The target was a DUF4402 domain-containing protein from Sphingomonadales bacteria. Its binding site consisted of β-strands flanking a hydrophobic groove, together with nearby loops. The binder was an 84-residue miniprotein. Every structure and effect described here was computed rather than measured.

Target sequence: MNRTVLTIVAAAAAALPAGPLRAAPAQSVSGVDTAILKPLTLLKKKNLDFGVIFRSATAGTVTIDPATGTVTTTGGLLRGPQPTSAAEFIGAGTRRAPVILRVPKNPITLTRVGGTQTMTVSNFTLSTPQTIHVNPFEVFDFKVGGRLNVGANQAEGVYEGTFTVTATYQ

Starting binder: MTETVTVTIKMRVLFQPEPDENGDINVSSEQEDDGVRYSLTRNAETGTYTLHQWRPSEDDPDEIELVEYIYDPDGNMVSETILS

The two are predicted to dock like this:
């Protein structure tokens, strides 16, 4: 019998019995503890929002730290009073399963509405490590920050762009 | 199994007047943005900025309230006061 025994999903059955799984030289049934993964879901709670800035004669940056929400400016830029936000996400999946999060590696272009002028957002950062685990309640959350790169005498107006965030079971 | 979400980035750039030859911003640039007007001044001796905002009141949109924001020389907002 039962070499399987051990190795098995019986491990899942072992989750039902109260007793210990076994005494022998057993390698636990690792990697097969979840025969079927639940559908992974990912919902955006907030966009990445740099608010309003007053431009400068000098190029500068606006950086949002996703862990603290802290916003830092350089280059003589002034933040307007409008709120800012890191992007925020909540996901669901098989409890304790490892999930890999991905944000862009390359800069994203923002384009001025009604024009051709651009800025970039780069240095996307996670509030978590890249690999996280779904919690015991089958949920996980994280935030994404970035750095807005503003040119000297950047043209006034509204700028827009998009980027993608992915979550993948490992 | 991979899930992908598209995230929007939207922001607005307003202009900041150039300092004069003494480093002062004495004449504010008035800009309107959705019915909101701004005026920016800078104290050349301390390097602090004062931003005045005229905006519709939340309680009565026919009323305009004046809000004063103070920035330190590094551009960090350090106070907000409704002056009305």
């Amino acid at each position: 019998m039962n070499r399987t025994v051990l190795t098995i999903v019986a491990a899942a059955a072992a989750a039902l019995p109260a007793g210990p799984l076994r005494a022998a030289p057993a390698q636990s049934v690792s990697g097969v503890d979840t025969a079927i993964l639940k559908p992974l879901t990912l919902l955006k709670k907030k966009n990445l929002d740099f608010g309003v800035i007053f431009r400068s004669a000098t190029a500068g940056t606006v950086t949002i730290d996703p862990a603290t929400g802290t916003v830092t400016t350089t280059g003589g830029l002034l933040r307007g009073p409008q709120p800012t936000s890191a992007a925020e996400f909540i996901g669901a999946g098989t409890r304790r399963a490892p999930v890999i999060l991905r944000v862009p590696k390359n800069p994203i272009t923002l384009t001025r509405v009604g024009g051709t002028q651009t800025m970039t957002v780069s240095n996307f950062t996670l509030s978590t490590p890249q690999t996280i685990h779904v919690n015991p309640f089958e949920v996980f959350d994280f935030k994404v920050g970035g750095r807005l790169n503003v040119g000297a005498n950047q043209a006034e107006g509204v700028y827009e762009g998009t980027f993608t965030v992915t979550a993948t079971y490992q | 199994m991979t899930e992908t979400v598209t995230v929007t980035i939207k922001m607005r750039v307003l202009f900041q007047p150039e300092p004069d030859e003494n480093g002062d911003i004495n004449v504010s640039s008035e800009q309107e943005d959705d019915g909101v007007r701004y005026s920016l001044t800078r104290n050349a001796e301390t390097g602090t900025y004062t931003l005045h905002q005229w905006r519709p009141s939340e309680d009565d949109p026919d009323e305009i309230e004046l809000v004063e924001y103070i920035y330190d020389p590094d551009g960090n907002m350090v106070s907000e006061t409704i002056l009305s």

The binder's first strand lay along the groove, making backbone hydrogen bonds with target strands on both sides. Its Val5, Val7, Ile9, Met11 and Val13 faced the groove, while its later strands covered the target's Phe54, Leu78 and Pro81. Each design applied a few swaps to the incumbent, the best binder so far.

I9E + Y38F was predicted to diminish binding sharply, and the design could not be placed reliably on the target. The binder's Ile9 had nestled among the target's Leu48, Phe50, Leu110, Val121 and Phe163, where burying a carboxylate would probably be costly. Phe38 also lacked the hydroxyl with which tyrosine had bonded to the target's Gln82, so either swap may have contributed.

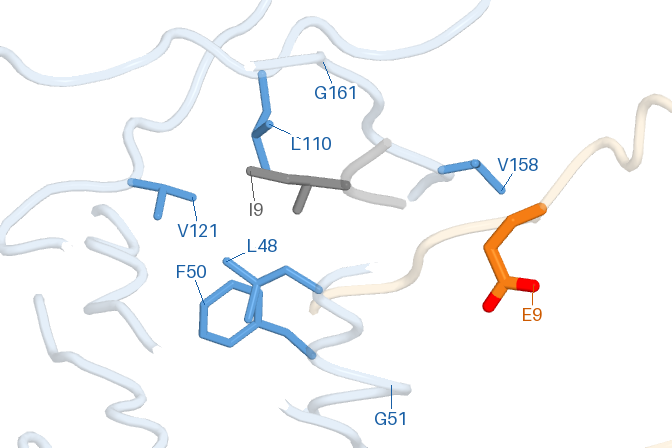
I9E laid onto the earlier pose near the target's Leu48, Phe50 and Leu110, with the old side chain gray, the new one orange and target residues blue. Only one of the repeated predictions is pictured each time, with dashes for its possible hydrogen bonds; the text counts only contacts that most of the models share.

I9V + R12T + L14F ranked lower than the incumbent and also left the binding position uncertain. Valine is a carbon shorter than isoleucine and may have underfilled the pocket. However, the binder also lost Arg12, which had lain against the target's Val158, and Leu14, which had touched its Val52 and Phe54. Their separate effects could not be told apart.

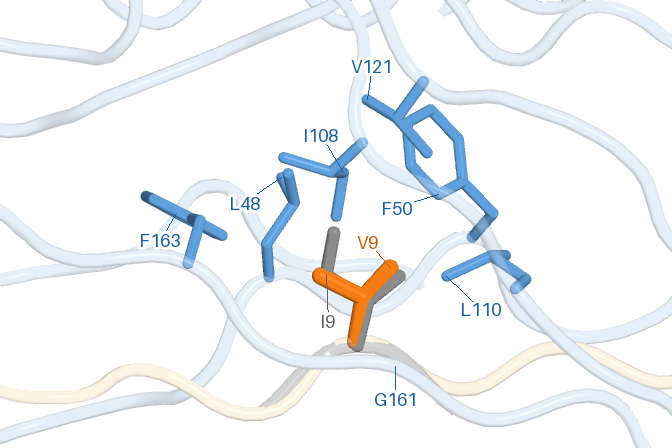
I9V among the target's Leu48, Phe50, Leu110 and Phe163.

With M1Y + T6W, predicted binding was essentially unchanged. The binder's Tyr1 kept methionine's contacts with the target's Pro39 and Tyr169 but let go of Leu40. Trp6 added the target's Thr164 to the existing contact with Thr162. Both positions seemed to have room for a ring without profiting from it, and the starting binder stayed the incumbent.

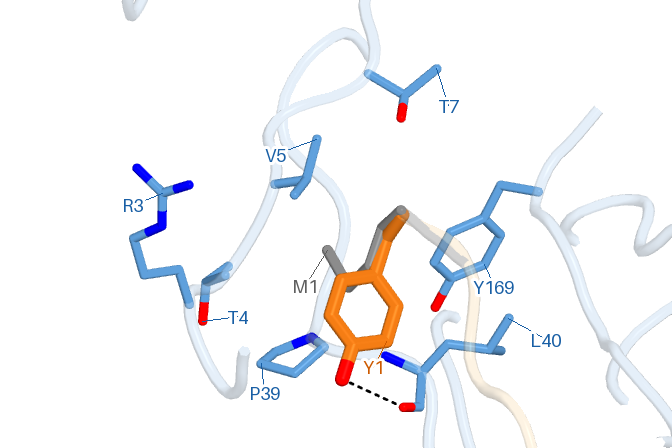
M1Y beside the target's Pro39, Leu40 and Tyr169.

L51F + Y69Q ranked about level with the incumbent and was not adopted. The binder's Phe51 reached the target's Gly80 as well as Phe54 and Pro81, whereas Gln69 gave up tyrosine's contact with Pro81 and only grazed Arg79. A gain and a loss may have cancelled, or neither may have mattered much.

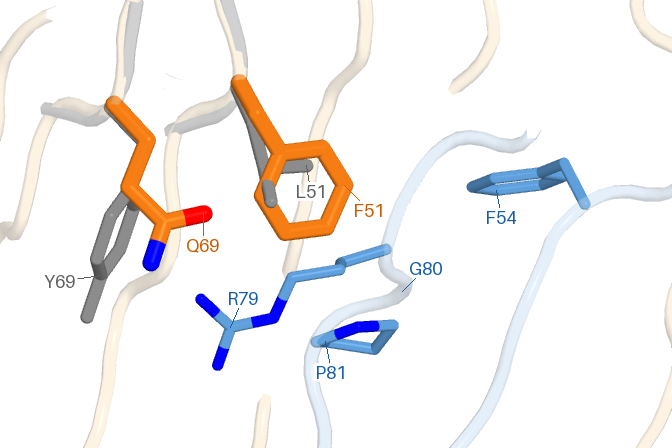
L51F + Y69Q near the target's Phe54, Arg79, Gly80 and Pro81, with the old binder laid onto the new pose.

Nor did F15K + L40I move the ranking appreciably. The binder's Lys15 lay against the target's Arg55 and Glu156, as phenylalanine had, though without the backbone hydrogen bond to Glu156. Ile40 only brushed the target's Leu78, where leucine had sat firmly. The swaps were left behind, but they suggested that position 15 did not need a ring.

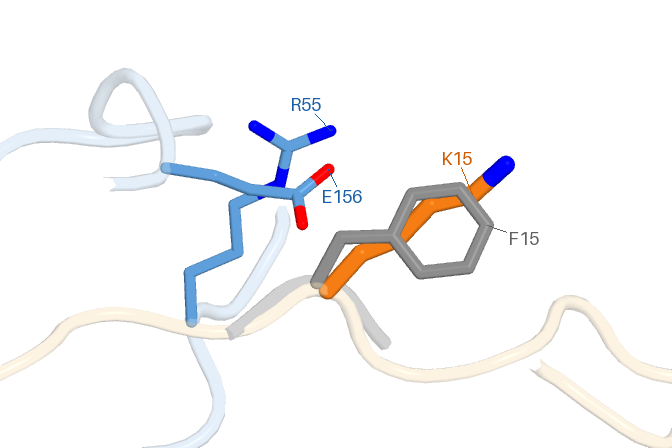
F15K next to the target's Arg55 and Glu156.

F15M + L51I was predicted to boost binding and became the incumbent. The binder's Met15 kept its contact and backbone hydrogen bond with the target's Glu156 while leaving Arg55. Ile51 added the target's Gly80, and the binder's Tyr49 took over from Tyr71 in bonding to the backbone of the target's Arg79. The binder may have settled more comfortably against this loop, but Phe51 had also reached Gly80 with no net benefit, so the contacts did not clearly explain the gain.

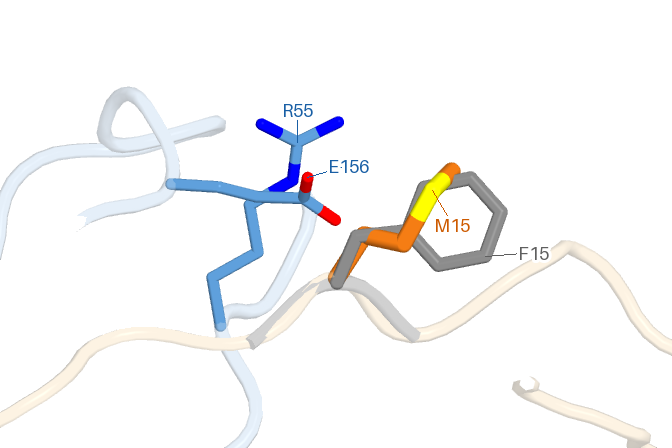
F15M near the target's Arg55 and Glu156.

M11I + E45A ranked higher still, and both swaps were carried forward. Like methionine, the binder's Ile11 touched the target's Phe50, Ile53, Met119, Leu148 and Tyr159. Isoleucine is stiffer and favors β-strands, which may have steadied this segment: the binder's Ile9 gained the target's Ile108 and Gly161, and its Lys10 gained a backbone bond to the target's Leu48, though it lost a salt bridge with Glu160. Position 45 had no lasting target contact before or after, but an indirect contribution remained possible.

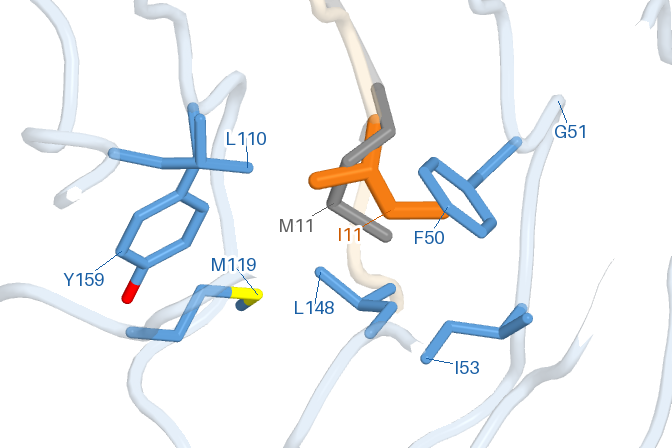
M11I among the target's Phe50, Ile53, Met119, Leu148 and Tyr159.

For S29G + Q31F + V36D, the prediction was a boost in binding, making it the new incumbent. The binder's Gln31 had made no persistent contact, whereas Phe31 rested on the target's Pro81 and Gln82. Aromatic rings stack well against proline, so this was a plausible source of the gain. Positions 29 and 36 stayed clear of the target, yet contacts shifted elsewhere, with the binder's Arg42 now meeting the target's Leu78. No swap could take sole credit.

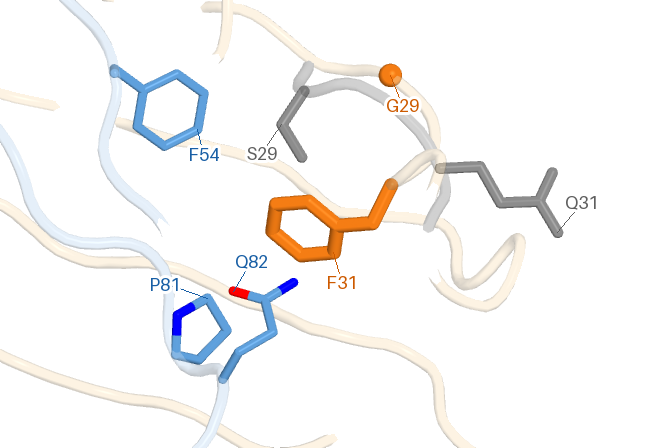
Q31F + S29G with the target's Phe54, Pro81 and Gln82, the old binder laid onto the new pose.

I25T + Y69I ranked lower, so the incumbent stood. The binder's Thr25 lost isoleucine's faint touch on the target's Leu78, while Ile69 still met the target's Pro81. These small differences did little to explain the drop, particularly as an earlier design had tolerated glutamine at position 69.

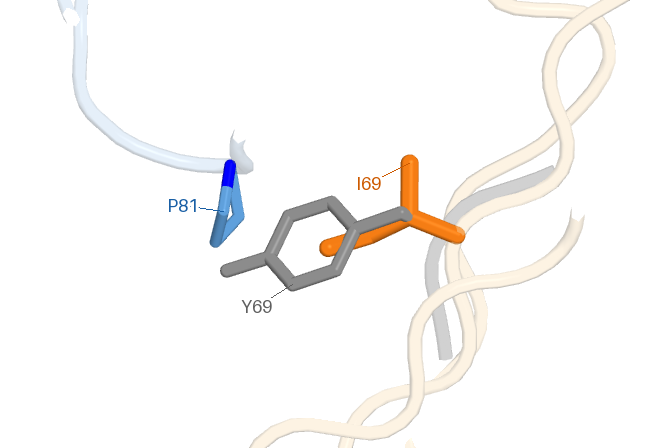
Y69I beside the target's Pro81.

A steep fall in predicted binding followed I11V + R42E. The binder's Val11 no longer packed against the target's Val52 and Tyr159, and Glu42 lost arginine's contact with the target's Leu78. Since both methionine and isoleucine had reached Tyr159, valine was perhaps too short, although the charge reversal at position 42 could have mattered as much.

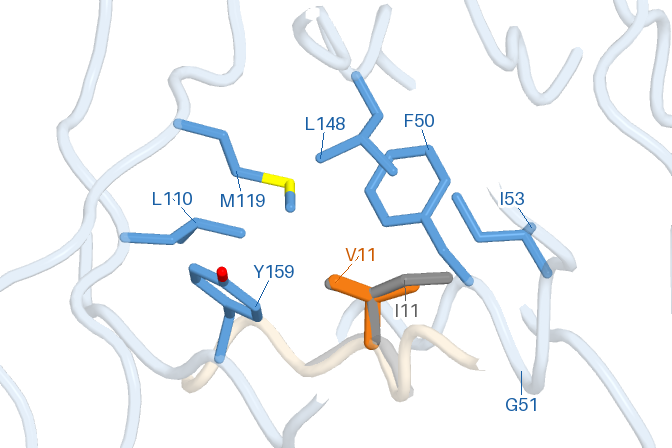
I11V among the target's Phe50, Ile53, Met119, Leu148 and Tyr159.

Q16F + F31I + Y71F ranked far lower than the incumbent. The binder's residue 16 moved from the target's Arg55 and Ser56 to its Phe54 and Leu78. Ile31 kept the target's Gln82 but lost Pro81, and Phe71, lacking a hydroxyl, lost the hydrogen bond to the backbone of the target's Gly80. The new hydrophobic contacts apparently did not make up for the weaker hold on this loop.

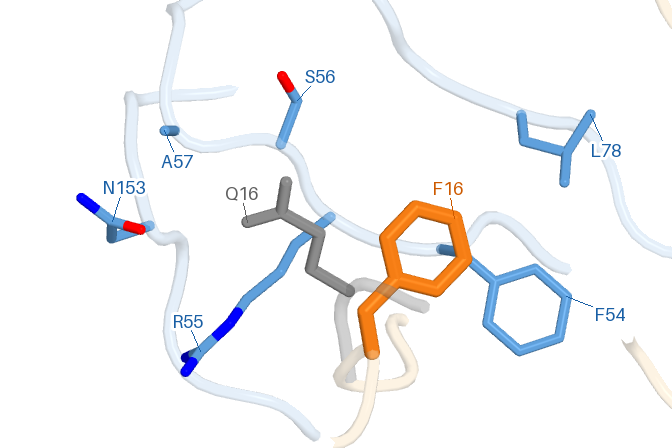
Q16F near the target's Phe54, Arg55, Ser56 and Leu78.

V13L + M15R was predicted to diminish binding. The binder's Leu13 picked up the target's Arg55 and Val150 but lost Glu156, and may have been too bulky for this end of the groove. Arg15 placed a positive charge close to the target's Arg55. Repulsion was possible, but lysine had been tolerated there, so charge alone was an incomplete explanation.

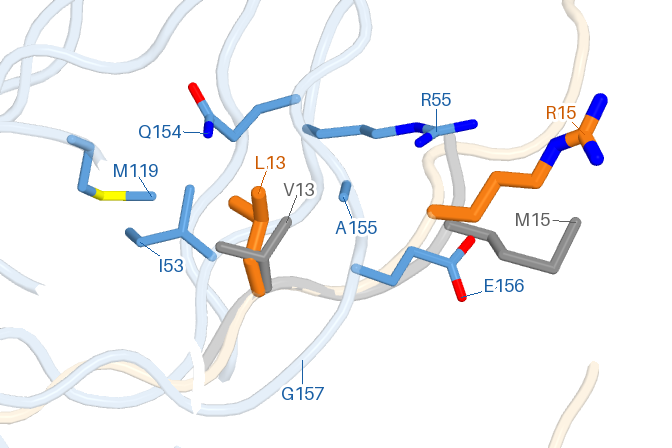
V13L + M15R by the target's Ile53, Arg55, Gln154 and Glu156.

The ranking dropped much lower with V13Q + F31T, and the binder shifted on the target. Its Gln13 hydrogen-bonded to the target's Arg55 but gave up valine's packing on Ile53 and Tyr159 and the backbone bond to Gly157. Thr31 left the target's Pro81 and scarcely reached Gln82. At the far end of the strand, the binder's Met1 bonded to the target's Ala167 instead of Tyr169, suggesting that the strand had slipped out of register.

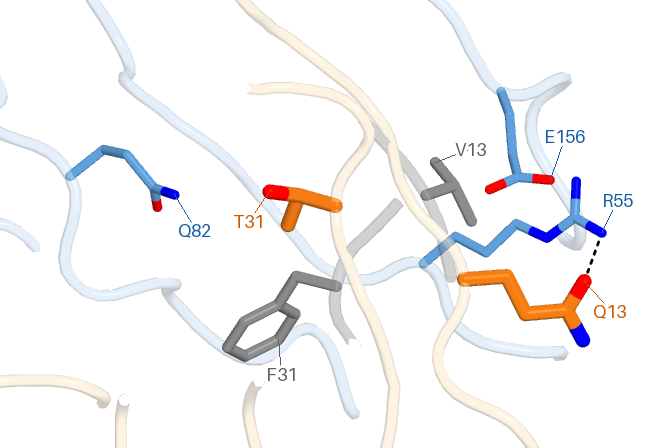
V13Q + F31T with the target's Arg55, Gln82 and Glu156, the old binder laid onto the new pose.

T4L + P17Y ranked lower. The binder's Leu4 touched the target's Thr164 and Thr166, as threonine had. Tyr17 extended proline's contact with the target's Phe54 to Arg55, Ser56, Gly76 and Leu78, and added hydrogen bonds. Meanwhile, the binder's residues 11 to 13 lost some packing. Removing proline may have loosened the loop, or leucine may have suited the strand less well; in either case, added contacts did not guarantee a better design.

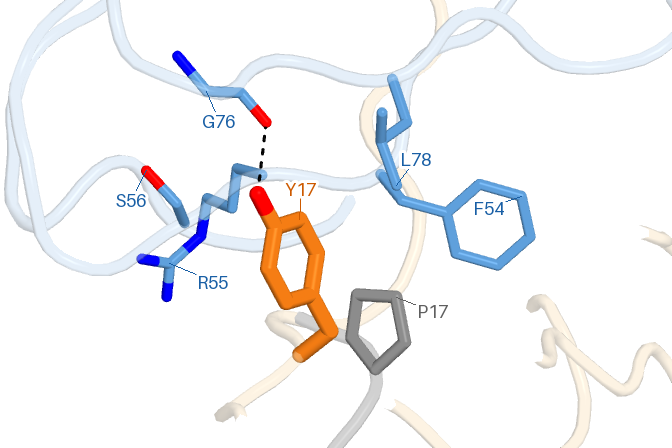
P17Y near the target's Phe54, Arg55, Ser56, Gly76 and Leu78.

I9T + I11T + L40R was predicted to diminish binding greatly. The binder's two new threonines hydrogen-bonded to the target's backbone, at Leu48 and Gly51 respectively, but both lost its Phe50 along with much of the surrounding pocket. Arg40 kept the target's Leu78 and lost Phe54. The new polar bonds were probably poor compensation for so much hydrophobic packing.

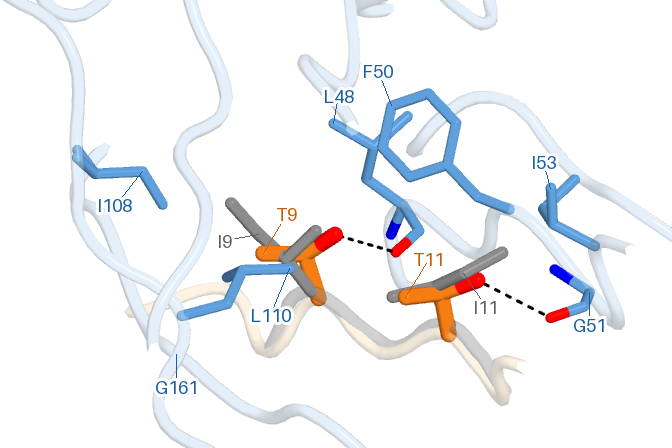
I9T + I11T among the target's Leu48, Phe50, Gly51, Ile53 and Leu110.

T2V + T4S ranked lower than the incumbent. The binder's Val2 still touched the target's Thr166 and Thr168 but had no hydroxyl to bond with Thr168. Ser4 made only glancing contact with the target's Thr164 and Thr166, and the binder's Met1 came away from the target's Tyr169. Threonine combines a hydroxyl with a branched shape that favors strands, and each swap removed one of these, possibly fraying the strand's end.

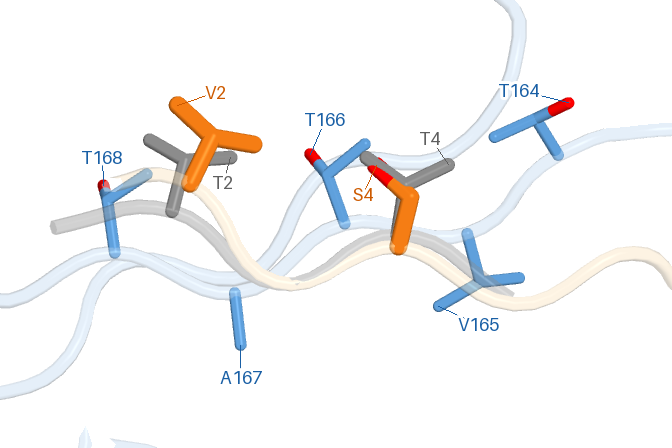
T2V + T4S along the target's Thr164, Thr166 and Thr168.

The best design overall carried M11I + F15M + S29G + Q31F + V36D + E45A + L51I. It ranked far higher than the starting binder, and its interface was predicted with confidence.

Final binder: MTETVTVTIKIRVLMQPEPDENGDINVSGEFEDDGDRYSLTRNAATGTYTIHQWRPSEDDPDEIELVEYIYDPDGNMVSETILS

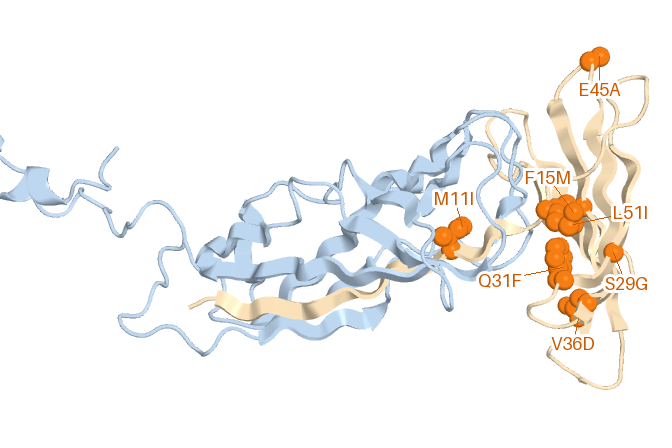
The final complex, with the target pale blue, the binder pale orange and side chains that differ from the start as orange spheres.

Although no swap was tested alone, the predictions favored a binder strand paired with the target on both sides and filling the groove with hydrophobic side chains. In the binder, that meant isoleucine at 9 and 11 around the target's Phe50, valine at 13 against its Ile53 and Tyr159, and the unvaried valines at 5 and 7. Threonines at binder positions 2 and 4 suited the target's threonine-rich strand, while 1, 6 and 15 were more forgiving.

The target's Phe54 and its loop from Leu78 to Gln82 formed a second patch. There the predictions favored a binder with an aromatic ring at 31, aliphatic side chains at 40 and 51, Pro17, Arg42, and tyrosines at 49 and 71 bonding to the target's backbone. They argued against polar or shorter side chains at binder positions 9 and 11, larger ones at 13, removing the ring at 31, and trading hydrophobic packing for extra hydrogen bonds.